# Design review of a nanobody against a DUF2188 domain-containing protein

The starting design was a 118-residue nanobody (VHH) that sat across a helix and a neighbouring strand of its target, a DUF2188 domain-containing protein from Pseudomonadales. All binding outcomes here were computed from predicted structures, and nothing was measured.

Target sequence: METYHITREANRWLLREEGDPRVLIETASREAALEQARDYMKLRTATVKVHGSDGEVEEERHYPQEQNPRATGG

Starting nanobody: EVQLVESGGGLVQPGGSLRLSCAASGFTVSNYAMSWVRQAPGKGLEWIGRIDALGTTDYNPSLKSLVTISRDNSKNTLYLQMNSLRAEDTATYYCARHLGYGGEMDYWGQGTTVTVSS

The two are predicted to dock like this:
Amino acid sequence: METYHITREANRWLLREEGDPRVLIETASREAALEQARDYMKLRTATVKVHGSDGEVEEERHYPQEQNPRATGG
Amino acid sequence: EVQLVESGGGLVQPGGSLRLSCAASGFTVSNYAMSWVRQAPGKGLEWIGRIDALGTTDYNPSLKSLVTISRDNSKNTLYLQMNSLRAEDTATYYCARHLGYGGEMDYWGQGTTVTVSS
């Protein structure tokens, strides 16, 4: 089981694996990070913890998704 | 249903300029790093350049002075501006999406053909 974090650093939103300083995804917004992370995790078993502006975890996403409850809109 | 559709190819005279378009659907183009790649007839793939999710561009050094990659996020479209075209720029041009930092290109368009001929 792998744990990942999406955090904000200045005007960047970053995905990293817990315990690893390497940046895996770098985007300009939270929504961009979440979209790319979903694709990144398609073939992985992982938890992604999404942090807010104060550094606290606001959301967790679990992969693989059996059924994603979040609707994708046009 | 990620799709990439290139357009804007055609016949152009040497010394001319051309702007290619890559219309994306199924994802937001500005959220990913995107590349342009070309293939001349009978040759291998040649990477032209990339624009990342932060808007930073990086180009093949041999083409850097001749090309510009940009995007229009309101149209979900990637562009390749090419200048001072020569016969050796005749190729099929593809756009492609990257996944992750330094990642492989996971989706490609069908390509648009540019022919540079007098």

Numbering runs sequentially along each chain, without an antibody scheme. In the binder's CDR1 loop, Thr28, Asn31 and Tyr32 met the target helix at Ala32, Glu35, Gln36 and Asp39. In CDR2, Ala53 and Leu54 rested around target Thr27 on the strand. CDR3 spanned both elements: its Arg97, Leu99 and Gly100 faced the helix, while its Tyr101 paired with the strand at target Leu24. This design was the first lead.

## Step 1: Asp58Ser and Gly100Leu

Binder Asp58, which had no steady target contact, became serine, and Gly100, whose backbone hydrogen-bonded to target Gln36, became leucine. The pair was predicted to weaken binding, and no reliable pose emerged. Leucine may have crowded the helix, though its effect was not isolated.

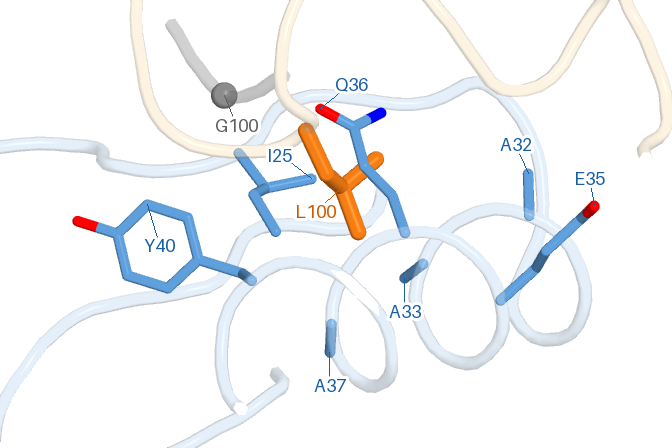
Gly100Leu overlaid on the lead's pose, with the old residue gray, the new one orange and target residues, including Ile25, Gln36 and Tyr40, blue. Throughout, dashed lines are the polar contacts of just the one model drawn; the text goes by what most predictions agree on, which may be fewer bonds.

## Step 2: Asn31Ser and Leu99Met

Serine replaced binder Asn31, which touched target Ala32 and hydrogen-bonded to Glu35 and Gln36. Methionine replaced Leu99, which lay against target Asp39 and Tyr40. Computed binding went down, and the variant could not be placed with confidence. Serine's shorter reach or methionine's greater flexibility could have been responsible.

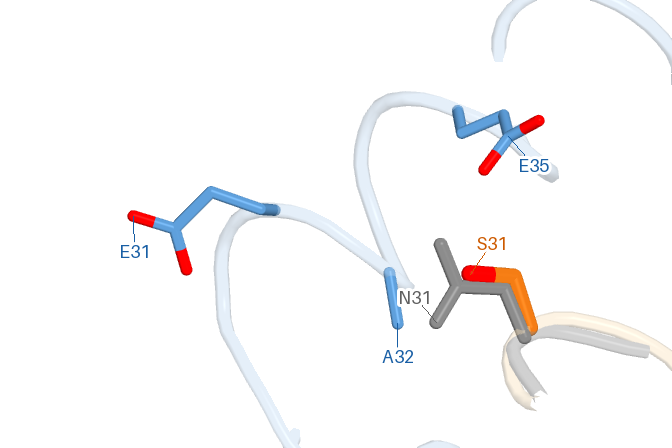
Asn31Ser overlaid on the lead's pose, near target Glu31, Ala32 and Glu35.

## Step 3: Leu54Ile and Leu99Asp

Binder Leu54, nestled against target Arg12, Glu26, Thr27 and Ala28, became isoleucine, while Leu99, beside target Asp39 and Tyr40, became aspartate. The combination was predicted to be damaging and gave no dependable pose. Repulsion from target Asp39 was a plausible cause, although isoleucine's different branching may also have mattered.

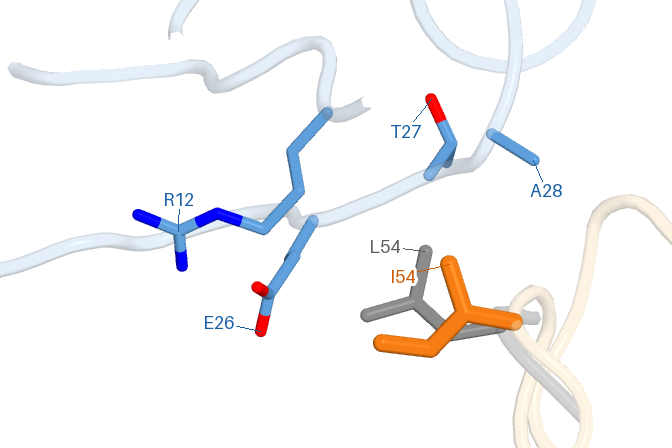
Leu54Ile overlaid on the lead's pose, with target Arg12, Glu26, Thr27 and Ala28.

## Step 4: Ala53Ser

Binder Ala53, which rested on target Thr27, was changed to serine. This variant was expected to be a weaker binder, and its placement was uncertain. Serine adds only a hydroxyl, so the site may have disfavored a polar group that had to shed water without gaining a partner.

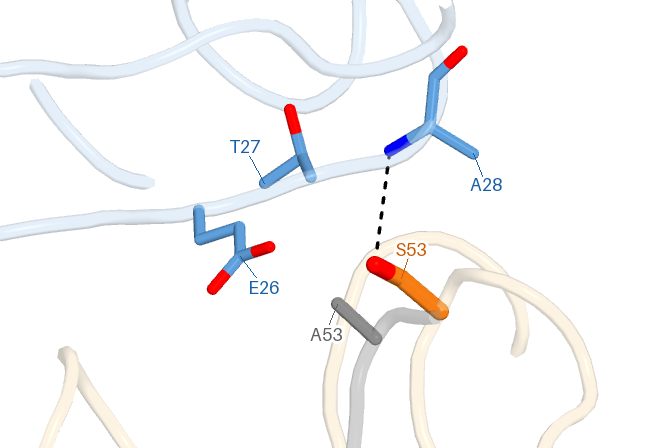
Ala53Ser beside target Glu26, Thr27 and Ala28.

## Step 5: Gly100Ala

Alanine replaced binder Gly100, the backbone partner of target Gln36. The added methyl group was predicted to be harmful, leaving no convincing pose. Together with step 1, this suggested that the loop needed either glycine's small size or its unusual backbone freedom.

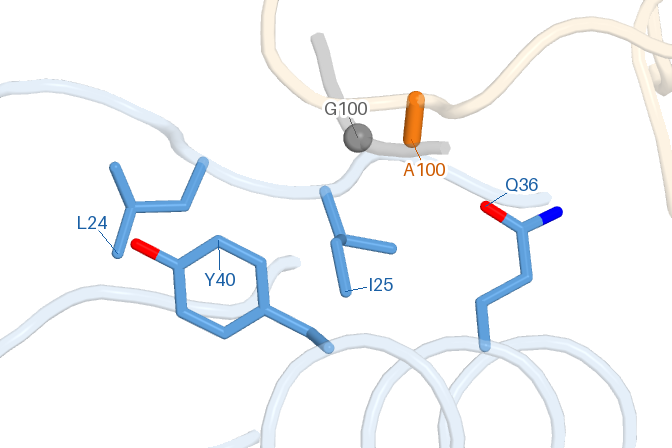
Gly100Ala among target Leu24, Ile25, Gln36 and Tyr40.

## Step 6: Phe27Lys

Binder Phe27, which only grazed target Glu35, became lysine. Computed binding fell, and the complex had no well-defined arrangement. So slight a contact did not explain the loss. Phenylalanine here often supports CDR1 from within, and lysine may have unsettled the loop.

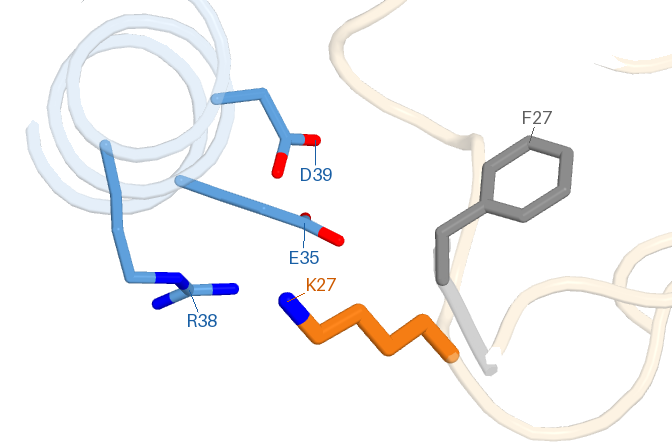
Phe27Lys overlaid on the lead's pose, near target Glu35, Arg38 and Asp39.

## Step 7: Asn31Gly

Glycine replaced binder Asn31, which touched target Ala32 and bonded to Glu35 by its side chain and Gln36 by its backbone. The substitution was predicted to weaken binding. No reliable pose remained, consistent with a need for asparagine's side chain, though glycine may also have loosened the loop.

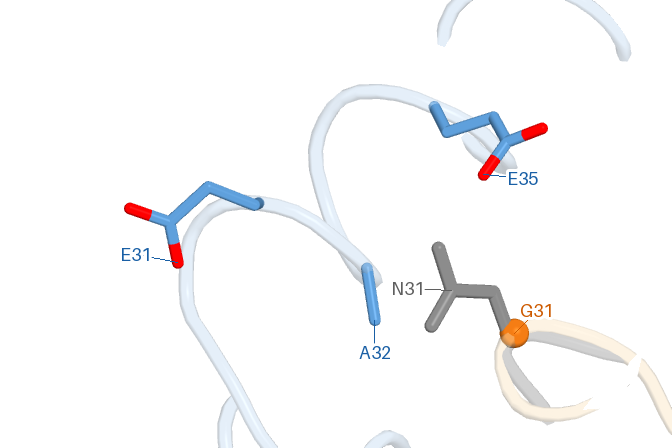
Asn31Gly overlaid on the lead's pose, with target Glu31, Ala32 and Glu35.

## Step 8: Tyr101Val

Binder Tyr101, which leaned on target Leu24 and shared a backbone-to-backbone hydrogen bond with it, became valine. Computed binding went up sharply, and the variant replaced the starting design as the current lead.

Val101 kept both interactions and also packed against target Ile25. Elsewhere, binder Thr28 gained a side-chain hydrogen bond to target Glu35. Valine branches close to the backbone and favors an extended conformation, so it probably suited pairing with the target strand while adding a compact nonpolar surface.

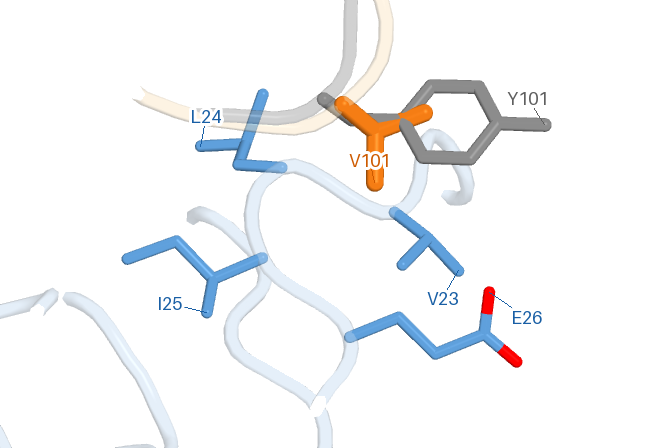
Tyr101Val alongside target Val23, Leu24, Ile25 and Glu26.

## Step 9: Leu54Asp and Gly100Asn

In the Val101 lead, aspartate replaced Leu54, which covered target Arg12 and Glu26 through Ala28, and asparagine replaced Gly100, which bonded to target Gln36. The pair was predicted to be severely damaging and yielded no trustworthy pose. Aspartate may have been repelled by target Glu26, but losing the glycine had already been unfavorable by itself.

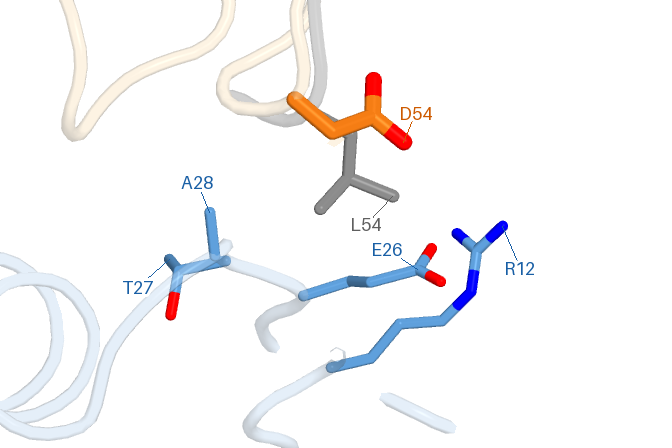
Leu54Asp overlaid on the lead's pose, with target Arg12, Glu26, Thr27 and Ala28.

## Step 10: Tyr32Gln and Val101Phe

Binder Tyr32 lay against target Glu35 and Gln36, hydrogen-bonding to Asp39 and the Glu35 backbone. It became glutamine, while Val101, on target Leu24 and Ile25, became phenylalanine. The result was expected to be a much weaker binder and could not be placed reliably. Removing a ring from the helix contact, returning one to the strand contact, or both could have spoiled the fit.

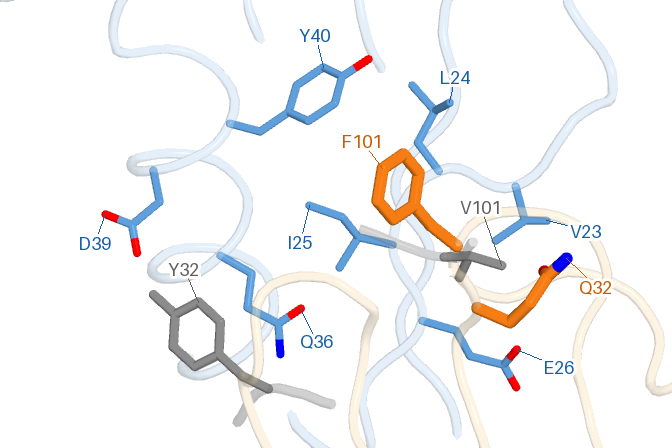
Val101Phe and Tyr32Gln with target residues including Leu24, Ile25, Gln36 and Asp39.

## Step 11: Asn31Tyr and Tyr32Glu

Binder Asn31 became tyrosine and Tyr32 became glutamate; between them, the old residues had held target Ala32, Glu35, Gln36 and Asp39. Computed binding dropped steeply, with no credible pose. Glutamate would have faced two acidic target residues, and tyrosine may have been too bulky for asparagine's place.

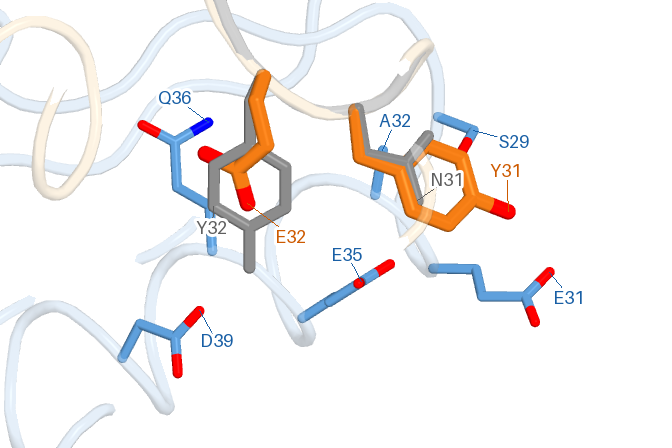
Asn31Tyr and Tyr32Glu overlaid on the lead's pose, near target Ala32, Glu35, Gln36 and Asp39.

## Step 12: Thr28Val and Tyr32Val

Valines replaced binder Thr28, hydrogen-bonded to target Glu35, and Tyr32, in contact with target Glu35, Gln36 and Asp39. Together they were predicted to be very harmful, and the pose was unresolved. Valine lacks both threonine's hydroxyl and tyrosine's broad ring, and either loss could have counted.

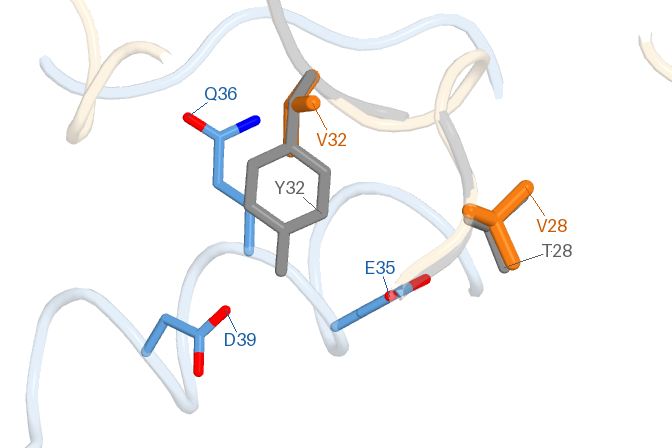
Tyr32Val and Thr28Val overlaid on the lead's pose, with target Glu35, Gln36 and Asp39.

## Step 13: Arg97Leu

Binder Arg97, which formed a salt bridge with target Asp39, became leucine. This substitution alone was predicted to weaken binding greatly, and no dependable pose was found. A shorter, neutral side chain could not have kept the charge pair, which was probably an anchor on the helix.

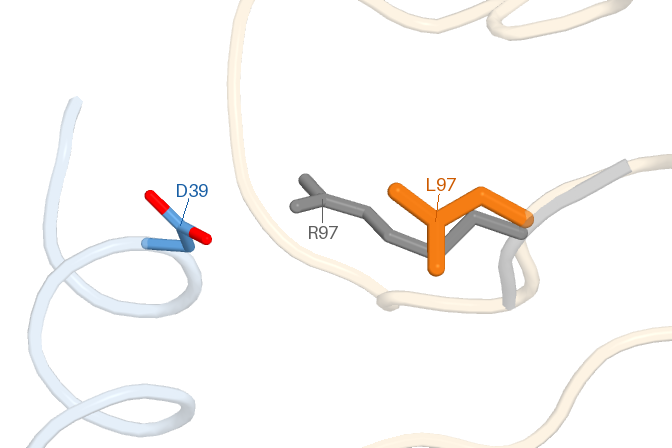
Arg97Leu overlaid on the lead's pose, near target Asp39.

## Step 14: Thr28His and Tyr32Phe

Histidine replaced binder Thr28, which bonded to target Glu35 through backbone and side chain. Phenylalanine replaced Tyr32, which rested on target Glu35 and Gln36 and bonded to Asp39 and the Glu35 backbone. The pair was predicted to be advantageous, and both substitutions joined Val101 in the current lead.

His28 kept the hydrogen bonds to target Glu35 and added packing against it. Phe32 kept the ring contacts but gave up tyrosine's hydrogen bonds, and Val101 now also reached target Glu26. Closer packing may have outweighed the lost bonds, but neither substitution could be credited separately.

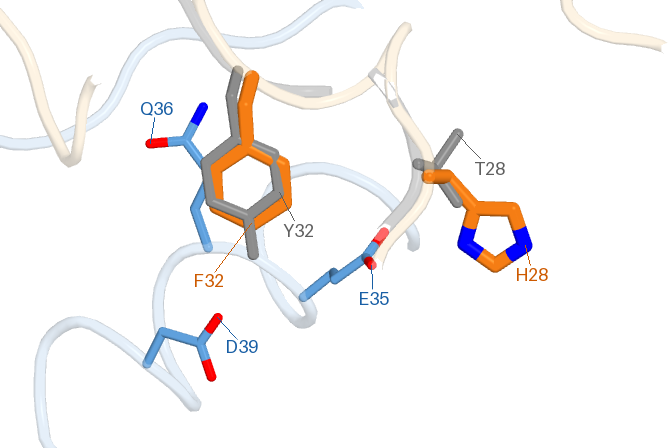
Tyr32Phe and Thr28His with target Glu35, Gln36 and Asp39.

## Step 15: Asn31Pro and Leu54Phe

Binder Asn31, the partner of target Ala32, Glu35 and Gln36, became proline, and Leu54, on target Arg12 and Glu26 through Ala28, became phenylalanine. A far weaker binder was expected, and its position was unclear. Proline would have removed hydrogen-bond donors and constrained CDR1, while phenylalanine may have fitted leucine's site poorly.

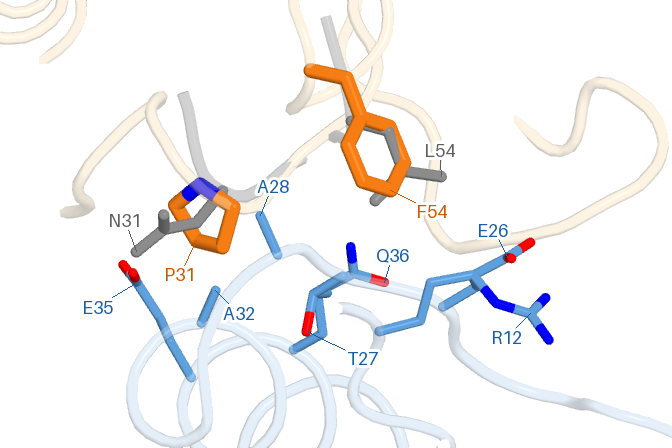
Leu54Phe and Asn31Pro overlaid on the lead's pose, near target Arg12, Thr27, Ala32 and Glu35.

## Step 16: Phe32Tyr and Ala33Ser

Binder Phe32, against target Glu35 and Gln36, reverted to tyrosine, and Ala33, which had no consistent target contact, became serine. Computed binding went down substantially.

Tyr32 recovered its hydrogen bonds to target Asp39 and the Glu35 backbone, and binder Asn31 gained packing against Glu35. Binder Val101 lost touch with target Glu26, while Ser33 made no steady contact. These changes did not readily explain so large a drop. Burying tyrosine's hydroxyl may have been costly, or serine may have disturbed the nanobody internally.

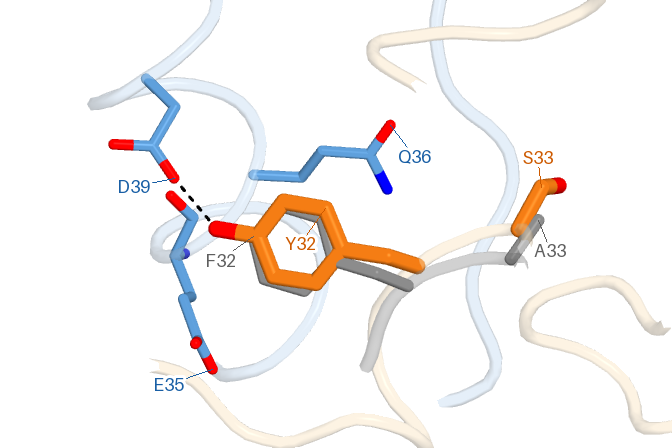
Phe32Tyr and Ala33Ser with target Glu35, Gln36 and Asp39.

## Step 17: Phe32Ile

Isoleucine replaced binder Phe32, whose ring lay over target Glu35 and Gln36. The substitution was predicted to be highly damaging and left no reliable pose. Since both residues are hydrophobic, the flat aromatic shape seemed to matter, in keeping with the earlier variants carrying glutamine, glutamate or valine here.

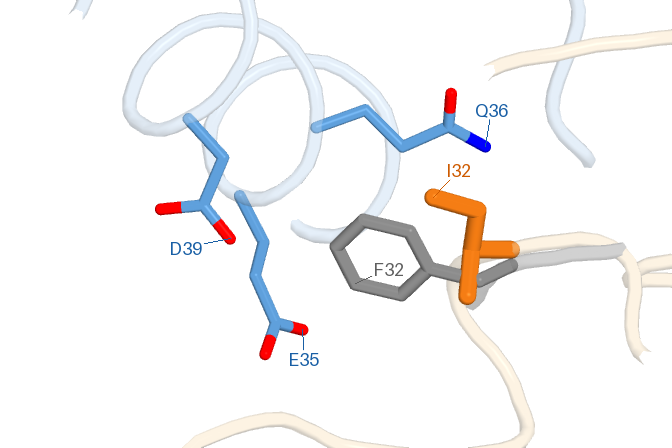
Phe32Ile overlaid on the lead's pose, beside target Glu35, Gln36 and Asp39.

## Step 18: Asn31Lys and Ala53Asn

Binder Asn31, on target Ala32, Glu35 and Gln36, became lysine, and Ala53, on target Thr27, became asparagine. The pair was predicted to weaken binding markedly, with no convincing placement. Lysine may have missed asparagine's hydrogen-bond geometry despite its complementary charge, or the new Asn53 may have been too large or polar.

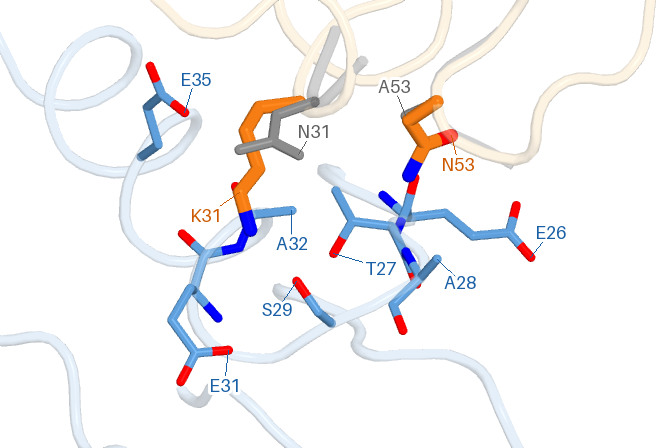
Asn31Lys and Ala53Asn overlaid on the lead's pose, near target Thr27, Ala28, Ala32 and Glu35.

## The resulting design: Thr28His, Tyr32Phe and Tyr101Val

The best design overall was the lead from step 14. It was expected to be a much stronger binder than the starting nanobody, although confidence in its modelled interface was only moderate.

Final nanobody: EVQLVESGGGLVQPGGSLRLSCAASGFHVSNFAMSWVRQAPGKGLEWIGRIDALGTTDYNPSLKSLVTISRDNSKNTLYLQMNSLRAEDTATYYCARHLGVGGEMDYWGQGTTVTVSS

It occupied the same helix and strand, and its model also showed a hydrogen bond from binder Tyr107 to target Lys42.

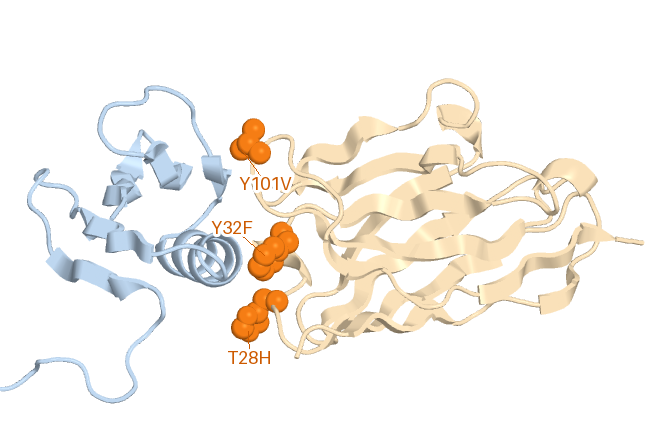
The whole final complex, with the target pale blue, the binder pale orange and the side chains that differ from the start as orange spheres.

## What this target wants from a binder

Along the target's acidic helix, the predictions favored hydrogen-bond donors and an aromatic ring. Binder His28 and Asn31 engaged target Glu35, Phe32 covered target Glu35 and Gln36, and Arg97 paired with target Asp39. His28 and Phe32 were favored as a pair. Binder Leu99 supplied packing on target Asp39 and Tyr40, though it was never varied alone.

Toward the strand, the predictions favored compact nonpolar side chains. Binder Val101 gave the clearest gain, combining a backbone bond to target Leu24 with packing along the strand. The best models also kept glycine at binder position 100, alanine at 53 and leucine at 54, the last tested only in paired substitutions.

The predictions argued against adding a side chain at binder position 100, adding polarity at 53, losing the ring at 32, or giving up Phe27, Asn31 or Arg97. Acidic residues at binder positions 32, 54 and 99, each facing a target carboxylate, also looked unfavorable, though each came with a second substitution. Extra hydrogen bonds did not guarantee stronger computed binding, which appeared to depend at least as much on side-chain shape.